# Side-chain replacements in a minibinder against a MOSC domain

A protein surface crowded with arginine and lysine poses a chemical problem. Its side chains are long, flexible and well hydrated, so a binder must repay the cost of ordering them and displacing their water. Such a site, on a bacterial MOSC domain-containing protein, was the target of an 81-residue helical minibinder. All structures and binding effects described here were predicted by computation, and none was measured.

Target sequence: MRPSIAELISQFPHEGQVDWIGVRPERKATLLEPTSVQARFIGLEGDHRSTAGKRAVTLIQTEHLDLIRRFVRSDDITFADLRRNIAVSGVNLLALRRQMIVIGGAVLRISGPCAPCSRMETIMGQGGYNAMRGHGGVTAEVVTEGLISIGDSVRHQLDD

Starting binder sequence: MEELVERGVATMVALAREAKTFEQVEDVFFIQADIFEDELEDNDASDKEVERYVKELVRLVLEELKDDPLRREALKDVFNI

Co-folded model of the target and the binder:
Amino acid sequence: MRPSIAELISQFPHEGQVDWIGVRPERKATLLEPTSVQARFIGLEGDHRSTAGKRAVTLIQTEHLDLIRRFVRSDDITFADLRRNIAVSGVNLLALRRQMIVIGGAVLRISGPCAPCSRMETIMGQGGYNAMRGHGGVTAEVVTEGLISIGDSVRHQLDD
Amino acid sequence: MEELVERGVATMVALAREAKTFEQVEDVFFIQADIFEDELEDNDASDKEVERYVKELVRLVLEELKDDPLRREALKDVFNI
Repeated sequence: MRPSIAELISQFPHEGQVDWIGVRPERKATLLEPTSVQARFIGLEGDHRSTAGKRAVTLIQTEHLDLIRRFVRSDDITFADLRRNIAVSGVNLLALRRQMIVIGGAVLRISGPCAPCSRMETIMGQGGYNAMRGHGGVTAEVVTEGLISIGDSVRHQLDD
Repeated sequence: MEELVERGVATMVALAREAKTFEQVEDVFFIQADIFEDELEDNDASDKEVERYVKELVRLVLEELKDDPLRREALKDVFNI
């Protein structure tokens, strides 16, 4: 029996992995890159964002850093420059829109796309904003609090 | 800061009205909220100022969309209000 489109969009060949974590205690503060972070309903512990809801946490695909570097022809661009909380490899985050993921000890629900800011033009040069547009990751809501560590698995969880 | 809020409201409303579906409207609000917050940061807004101006932005966008229930609902959904 052939799976429905709904079944197909929930399939992953492999689990993903947490590759990088960044938090900023205040919007103007130096970014911290911990090896683990506690996810709270209001956001990541230690991050300046402290409001529960659909924009509590940001994630970006690790693979998209490579794409952005290629578009701007610069190997100097880092995850810290992209201003996202968590980099995840091995899963297509946009394909998980409105669905849940188990990421380490936490459960997140992917909400929607996260746009690059105009600072990308300053950081990456002319066209940097567009180099990241569509590859800037997603926002998410924390459904279950828990510890997220570099190396943790990321997998789809059906929403029941 | 007043000028940033006015531009943010105008841009958010215009793009939201161009969108065709509820999901597309929500995407506009997710994206434009991030852009607005980053613009505030680029203009040296403190964390408290960012929170205040985002609330002001949302309030003004709701007023601009008072006769548009689909877009009002999308904004409320995005901002959990």

A script chose the replacements, all of them in the binder. Each design was made from, and compared with, the best one so far, called the reference.

## Helices 2 and 3 along the basic surface

V50G removed a helix 3 side chain that lay against target Arg27. The design was about level with the reference by the score and was not kept. Gly50 made no steady target contact, which suggested that the valine's contact contributed little.

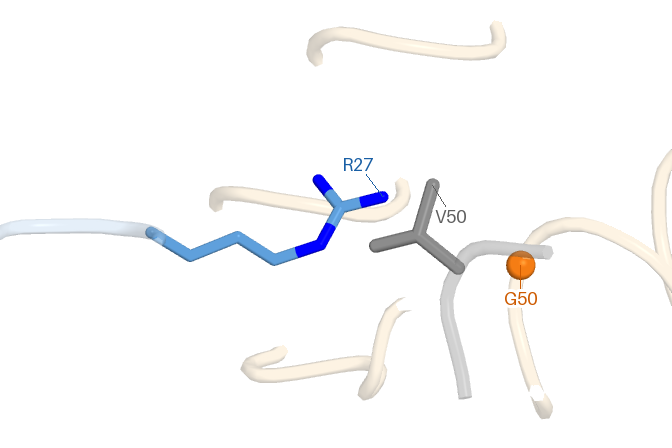
V50G beside target Arg27, with the old side chain in gray, the new one in orange and target residues in blue. In every panel, a dashed line is a polar contact in that particular model; the text follows the consensus of the predictions, so the two can differ.

E23K and E41N altered opposite ends of helix 2. Glu23 had touched target Arg97 and Arg98, forming a salt bridge with the former, while Glu41 had rested on target Arg27 and paired with Arg83. The predicted effect was negative, and the reference stood. No reliable binding pose emerged. Losing two acids and placing a lysine near arginines plausibly spoiled the charge match, though neither replacement was isolated.

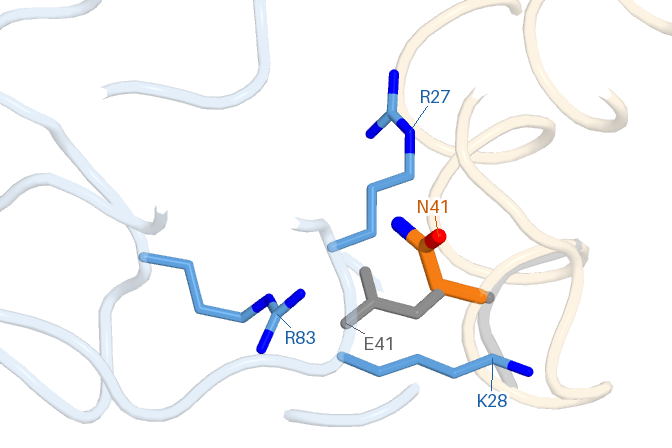
E41N, laid onto the earlier design's pose, with target Arg27, Lys28 and Arg83.

F30Y and E37D changed the middle of helix 2, where Phe30 packed against target Lys54, Arg55, Ser111 and Gly112, and Glu37 formed salt bridges with target Arg49 and Arg55. The predicted effect was neutral, so neither was adopted. Tyr30 retained these contacts except for Lys54, and Asp37 kept both bridges. Preserving the ring and the charge apparently sufficed.

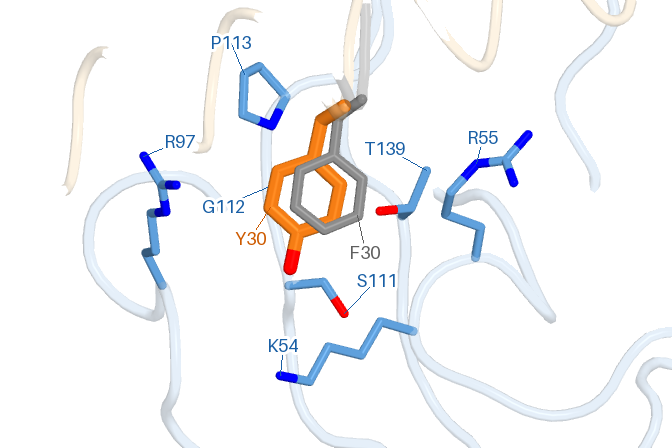
F30Y among target Lys54, Arg55, Ser111 and Gly112.

F30L replaced the same ring, and the accompanying D34N neutralized an aspartate paired with target Arg55. By the score, this design was comparable to the reference, which was retained. Leu30 still touched target Lys54, Arg55 and Ser111, while Asn34 hydrogen-bonded to the backbone of target Ala115. Binder Ala33 gained contact with target Arg55, and binder Asp77 lost its hydrogen bond to the target Lys54 backbone. Gains and losses may have cancelled.

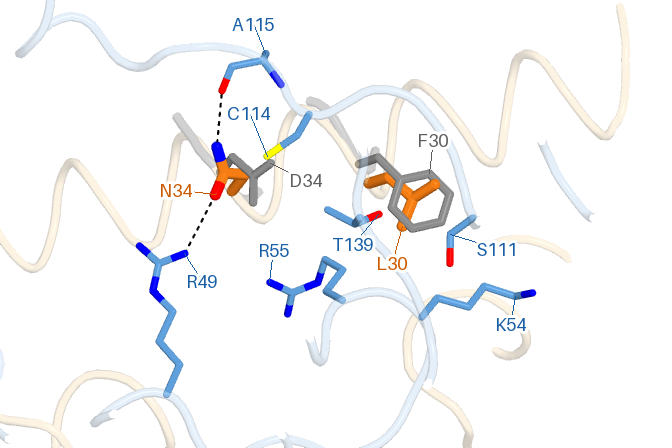
F30L and D34N near target Lys54, Arg55, Ser111 and Ala115.

E37K reversed the charge facing target Arg49 and Arg55, while V50A shortened the side chain on target Arg27. The design was inferior by the score and was discarded. Its placement on the target was uncertain. Since glycine had been tolerated at position 50, repulsion between Lys37 and the arginines was the likelier cause.

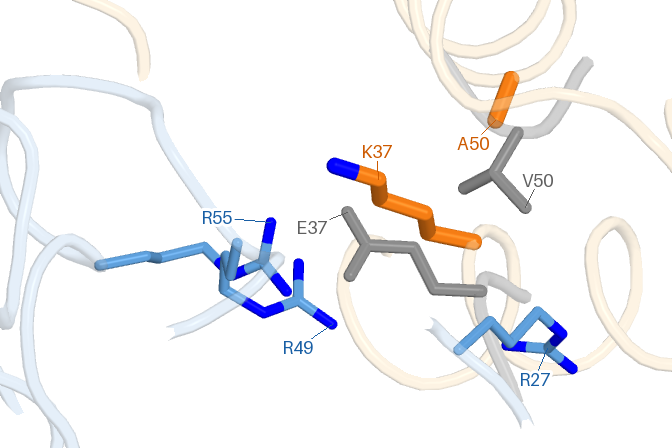
E37K and V50A with target Arg27, Arg49 and Arg55.

## Helix 4 and the neighboring acidic positions

D77W replaced a helix 4 aspartate that engaged target Lys54 through packing, a salt bridge and a backbone hydrogen bond. The predicted effect was strongly positive, and this design became the reference. Trp77 gave up the salt bridge but kept the hydrogen bond and packed on target Lys54, Arg98 and Ser111. Binder Glu26, Phe30 and Asp34 also gained contacts with target Arg97, Pro113 and Ala115, respectively. An indole can lie against both the hydrocarbon stems and the charged ends of basic residues, and that broad contact probably outweighed an exposed ion pair.

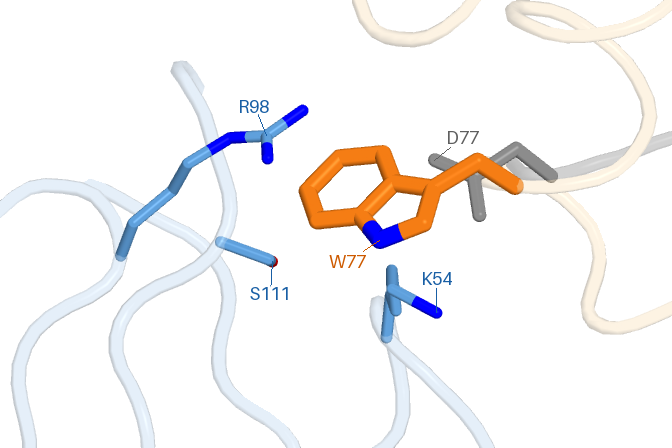
D77W with target Lys54, Arg98 and Ser111.

E23T and D47N removed acids that, in the new reference, formed salt bridges with target Arg97 and Arg27, respectively. The pair proved inferior by the score and was dropped. Thr23 only grazed target Arg97, Asn47 made a hydrogen bond to target Arg27, and binder Asp34 no longer packed on target Ala115. Weaker charge pairing was a plausible cause, but the loss could not be assigned to either position.

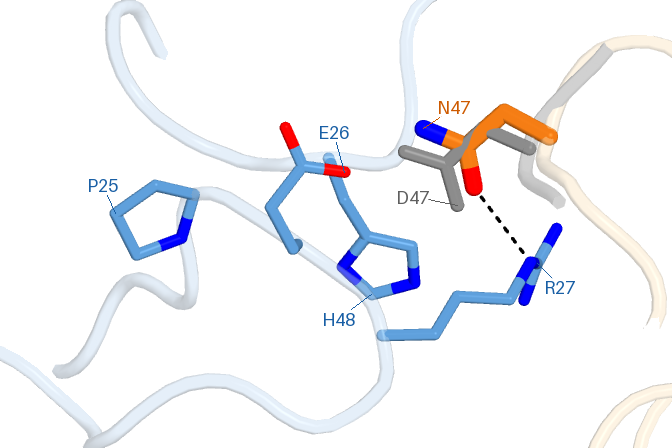
D47N near target Arg27 and His48.

E26N and D38Q came next. Glu26 had bridged target Arg97 and Arg98, and Asp38 had lain against target Cys117. The predicted effect was strongly negative, leaving the reference unchanged. The complex could not be modelled with confidence. Loss of the double salt bridge may have been responsible, although the longer, neutral Gln38 could also have contributed.

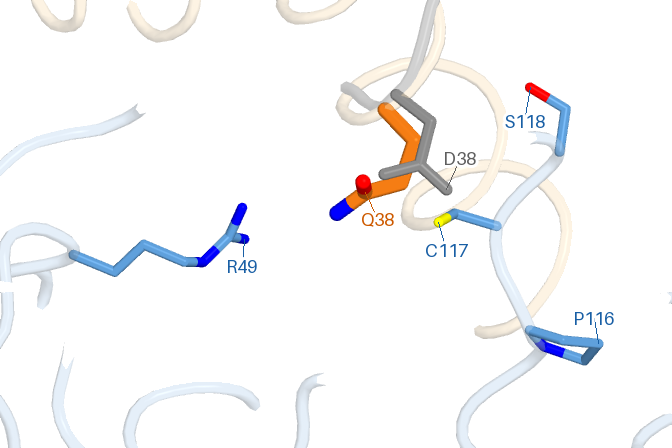
D38Q beside target Pro116, Cys117 and Ser118.

V78A trimmed a helix 4 residue that had only marginal contact with target Lys54. This design was far inferior by the score and was set aside. It yielded no dependable pose, which so slight a contact did not explain. The valine may have supported the binder's own fold or the placement of the adjacent Trp77.

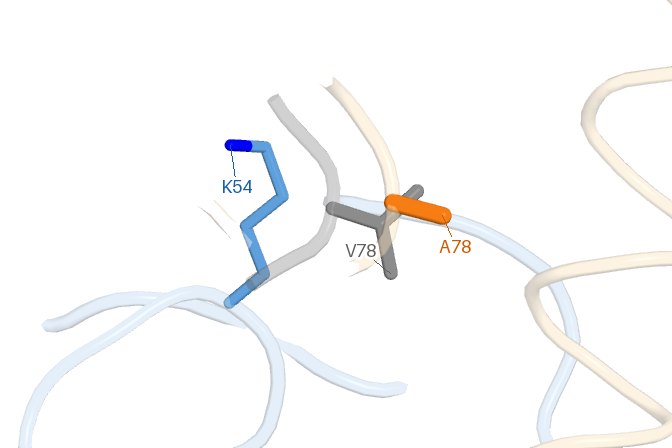
V78A near target Lys54.

## Helix 2 and its flanking contacts

E26Y replaced the acid between target Arg97 and Arg98. It came with D34S, at a residue that paired with target Arg55 and both packed on Ala115 and hydrogen-bonded to its backbone. Together they had a large negative predicted effect and were not kept. No binding arrangement was confidently predicted, perhaps because two neighboring charge anchors had been removed at once.

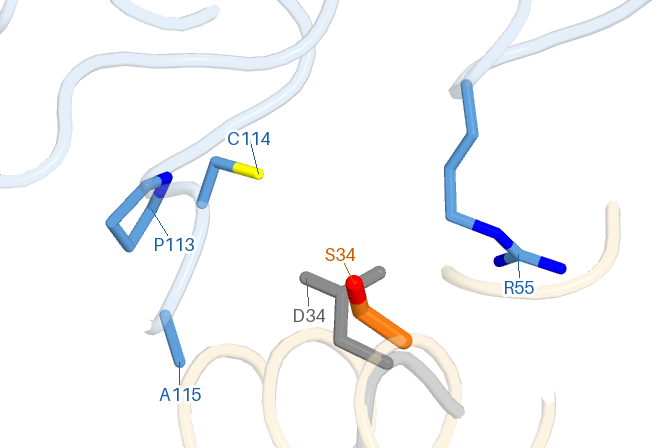
D34S with target Arg55, Cys114 and Ala115.

D34E and D42E each lengthened an acid by one methylene group. Asp34 had contacted target Arg55 and Ala115, and Asp42 had made a hydrogen bond to target Ser118 and a salt bridge with Arg119. The design was superior by the score and became the reference. Glu34 bridged both target Arg49 and Arg55 and packed on Cys114. Glu42 lost the serine bond but kept its bridge and packed along target Arg119. Meanwhile, binder Ile31 lost contact with target Ala115, and binder Glu37 its bridge to target Arg49. Greater reach probably helped, although the two contributions were not separated.

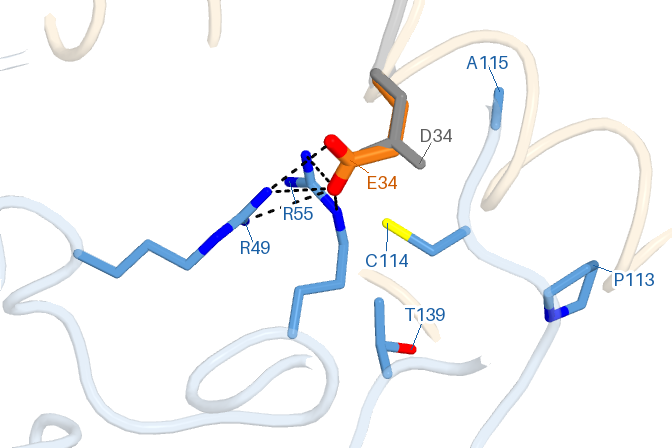
D34E with target Arg49, Arg55, Cys114 and Ala115.

E26D shortened the acid spanning target Arg97 and Arg98 without changing its charge. The predicted effect was large and negative, so Glu26 stayed. Asp26 paired only with target Arg98. Elsewhere, binder Phe30 lost contact with target Pro113, binder Glu37 lost a bridge to target Arg27, and binder Asn80 exchanged packing on target Gly53 for a hydrogen bond to Lys54. This single replacement suggested that position 26 needed length as well as charge, consistent with the asparagine and tyrosine designs.

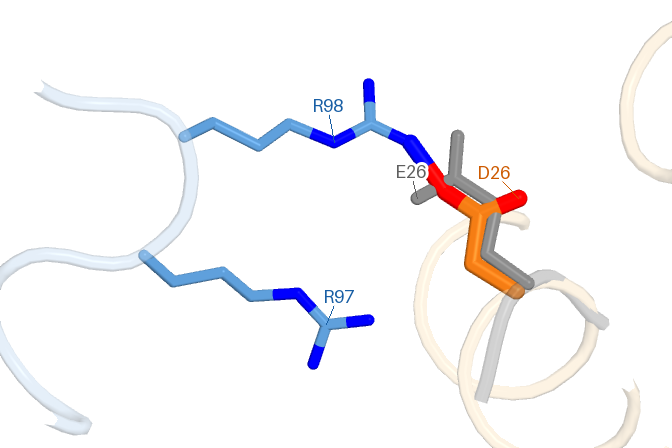
E26D with target Arg97 and Arg98.

F30W enlarged the ring that packed on target Lys54, Arg55 and Ser111 through Pro113. N80R added a positive charge at a loop residue that touched target Gly53 and hydrogen-bonded to the Lys54 backbone. By the score, the design fell far below the reference and was discarded. No convincing pose was obtained. Tryptophan may have crowded a space that accepted tyrosine and leucine, or Arg80 may have been repelled by the basic surface.

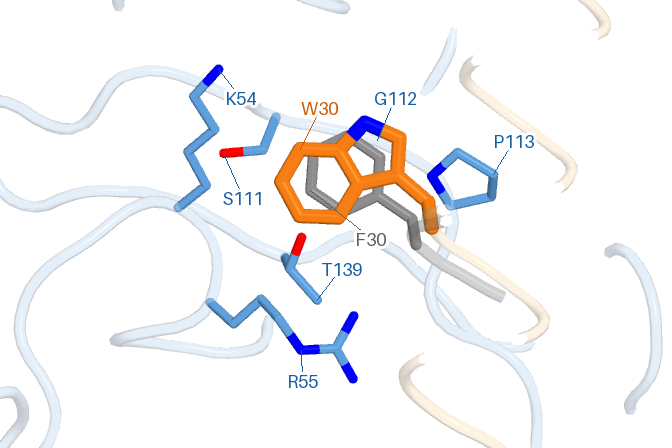
F30W among target Lys54, Arg55, Ser111, Gly112 and Pro113.

E34P replaced the glutamate that bridged target Arg49 and Arg55 and touched Cys114. It was markedly inferior by the score, and the reference held. Pro34 scarcely reached target Arg55. Binder Ile31 regained target Ala115 and binder Glu37 switched from target Arg27 to Arg49, but binder Asp38 lost its packing and backbone hydrogen bond at target Ser118. Because neutral asparagine had been tolerated here in an earlier pair, distortion of helix 2 by proline probably added to the loss of charge.

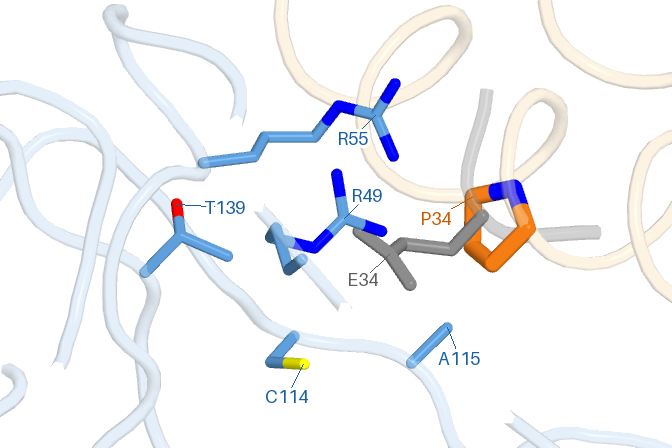
E34P with target Arg49, Arg55 and Cys114.

F22L changed a helix 2 residue that only brushed target Arg98, and D47N again neutralized the helix 3 acid paired with target Arg27. The predicted effect was positive, and both were carried forward. Leu22 had no steady target contact, while Asn47 hydrogen-bonded to target Arg27 and to the His48 backbone. Binder Glu41 gained a salt bridge with target Arg24 and lost one with Arg119. An amide's ability to both donate and accept hydrogen bonds may have suited this loop. However, D47N had also appeared in an inferior design, alongside E23T, and its own effect remained unresolved.

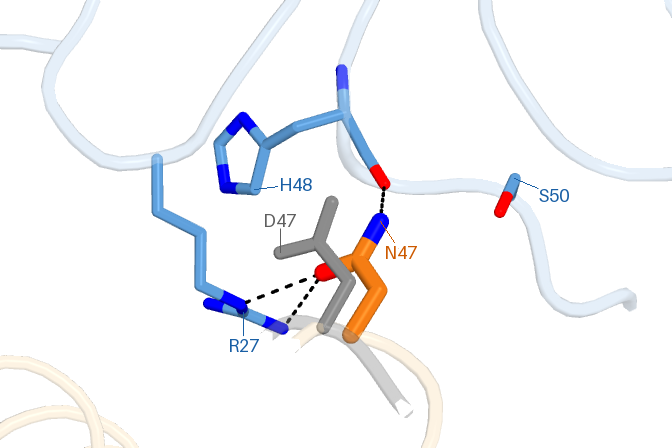
D47N with target Arg27, His48 and Ser50.

## The interface as a whole

The best design combined F22L, D34E, D42E, D47N and D77W. It was far superior to the starting binder by the score, and its interface was predicted with confidence.

Final binder sequence: MEELVERGVATMVALAREAKTLEQVEDVFFIQAEIFEDELEENDASNKEVERYVKELVRLVLEELKDDPLRREALKWVFNI

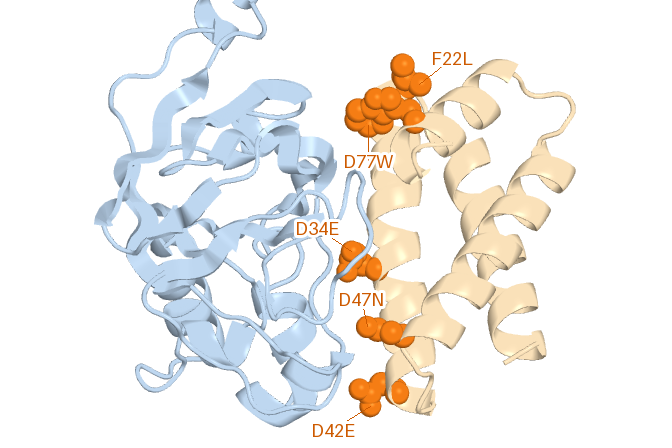
The whole final complex, with the target in pale blue, the binder in pale orange and side chains that differ from the start as orange spheres.

The predictions favored an acidic face on binder helix 2, with side chains long enough to reach several target arginines. Glu26, spanning Arg97 and Arg98, was the clearest case. Glu34 paired with Arg49 and Arg55, Glu37 with Arg27 and Arg55, Glu41 with Arg24, Arg27 and Arg83, and Glu42 with Arg119. Binder Asp27 and Asp38 engaged target Arg97 and Ser118, respectively, and aspartate was also tolerated at position 37.

Beside these charges, the predictions favored tryptophan at binder position 77, against target Lys54 and Arg98, supported by valine at 78. Position 30 accepted phenylalanine, tyrosine or leucine over the target strand at Ser111. Asparagine at 47 was compatible with the target's Arg27 and His48, whereas position 50 appeared undemanding.

The predictions argued against shortening Glu26, trimming Val78 or putting proline at position 34. On the weaker evidence of paired replacements, they also disfavored removing the acids at 23, 26, 37 or 41, enlarging position 30 to tryptophan, and bringing lysine or arginine to this already positive surface.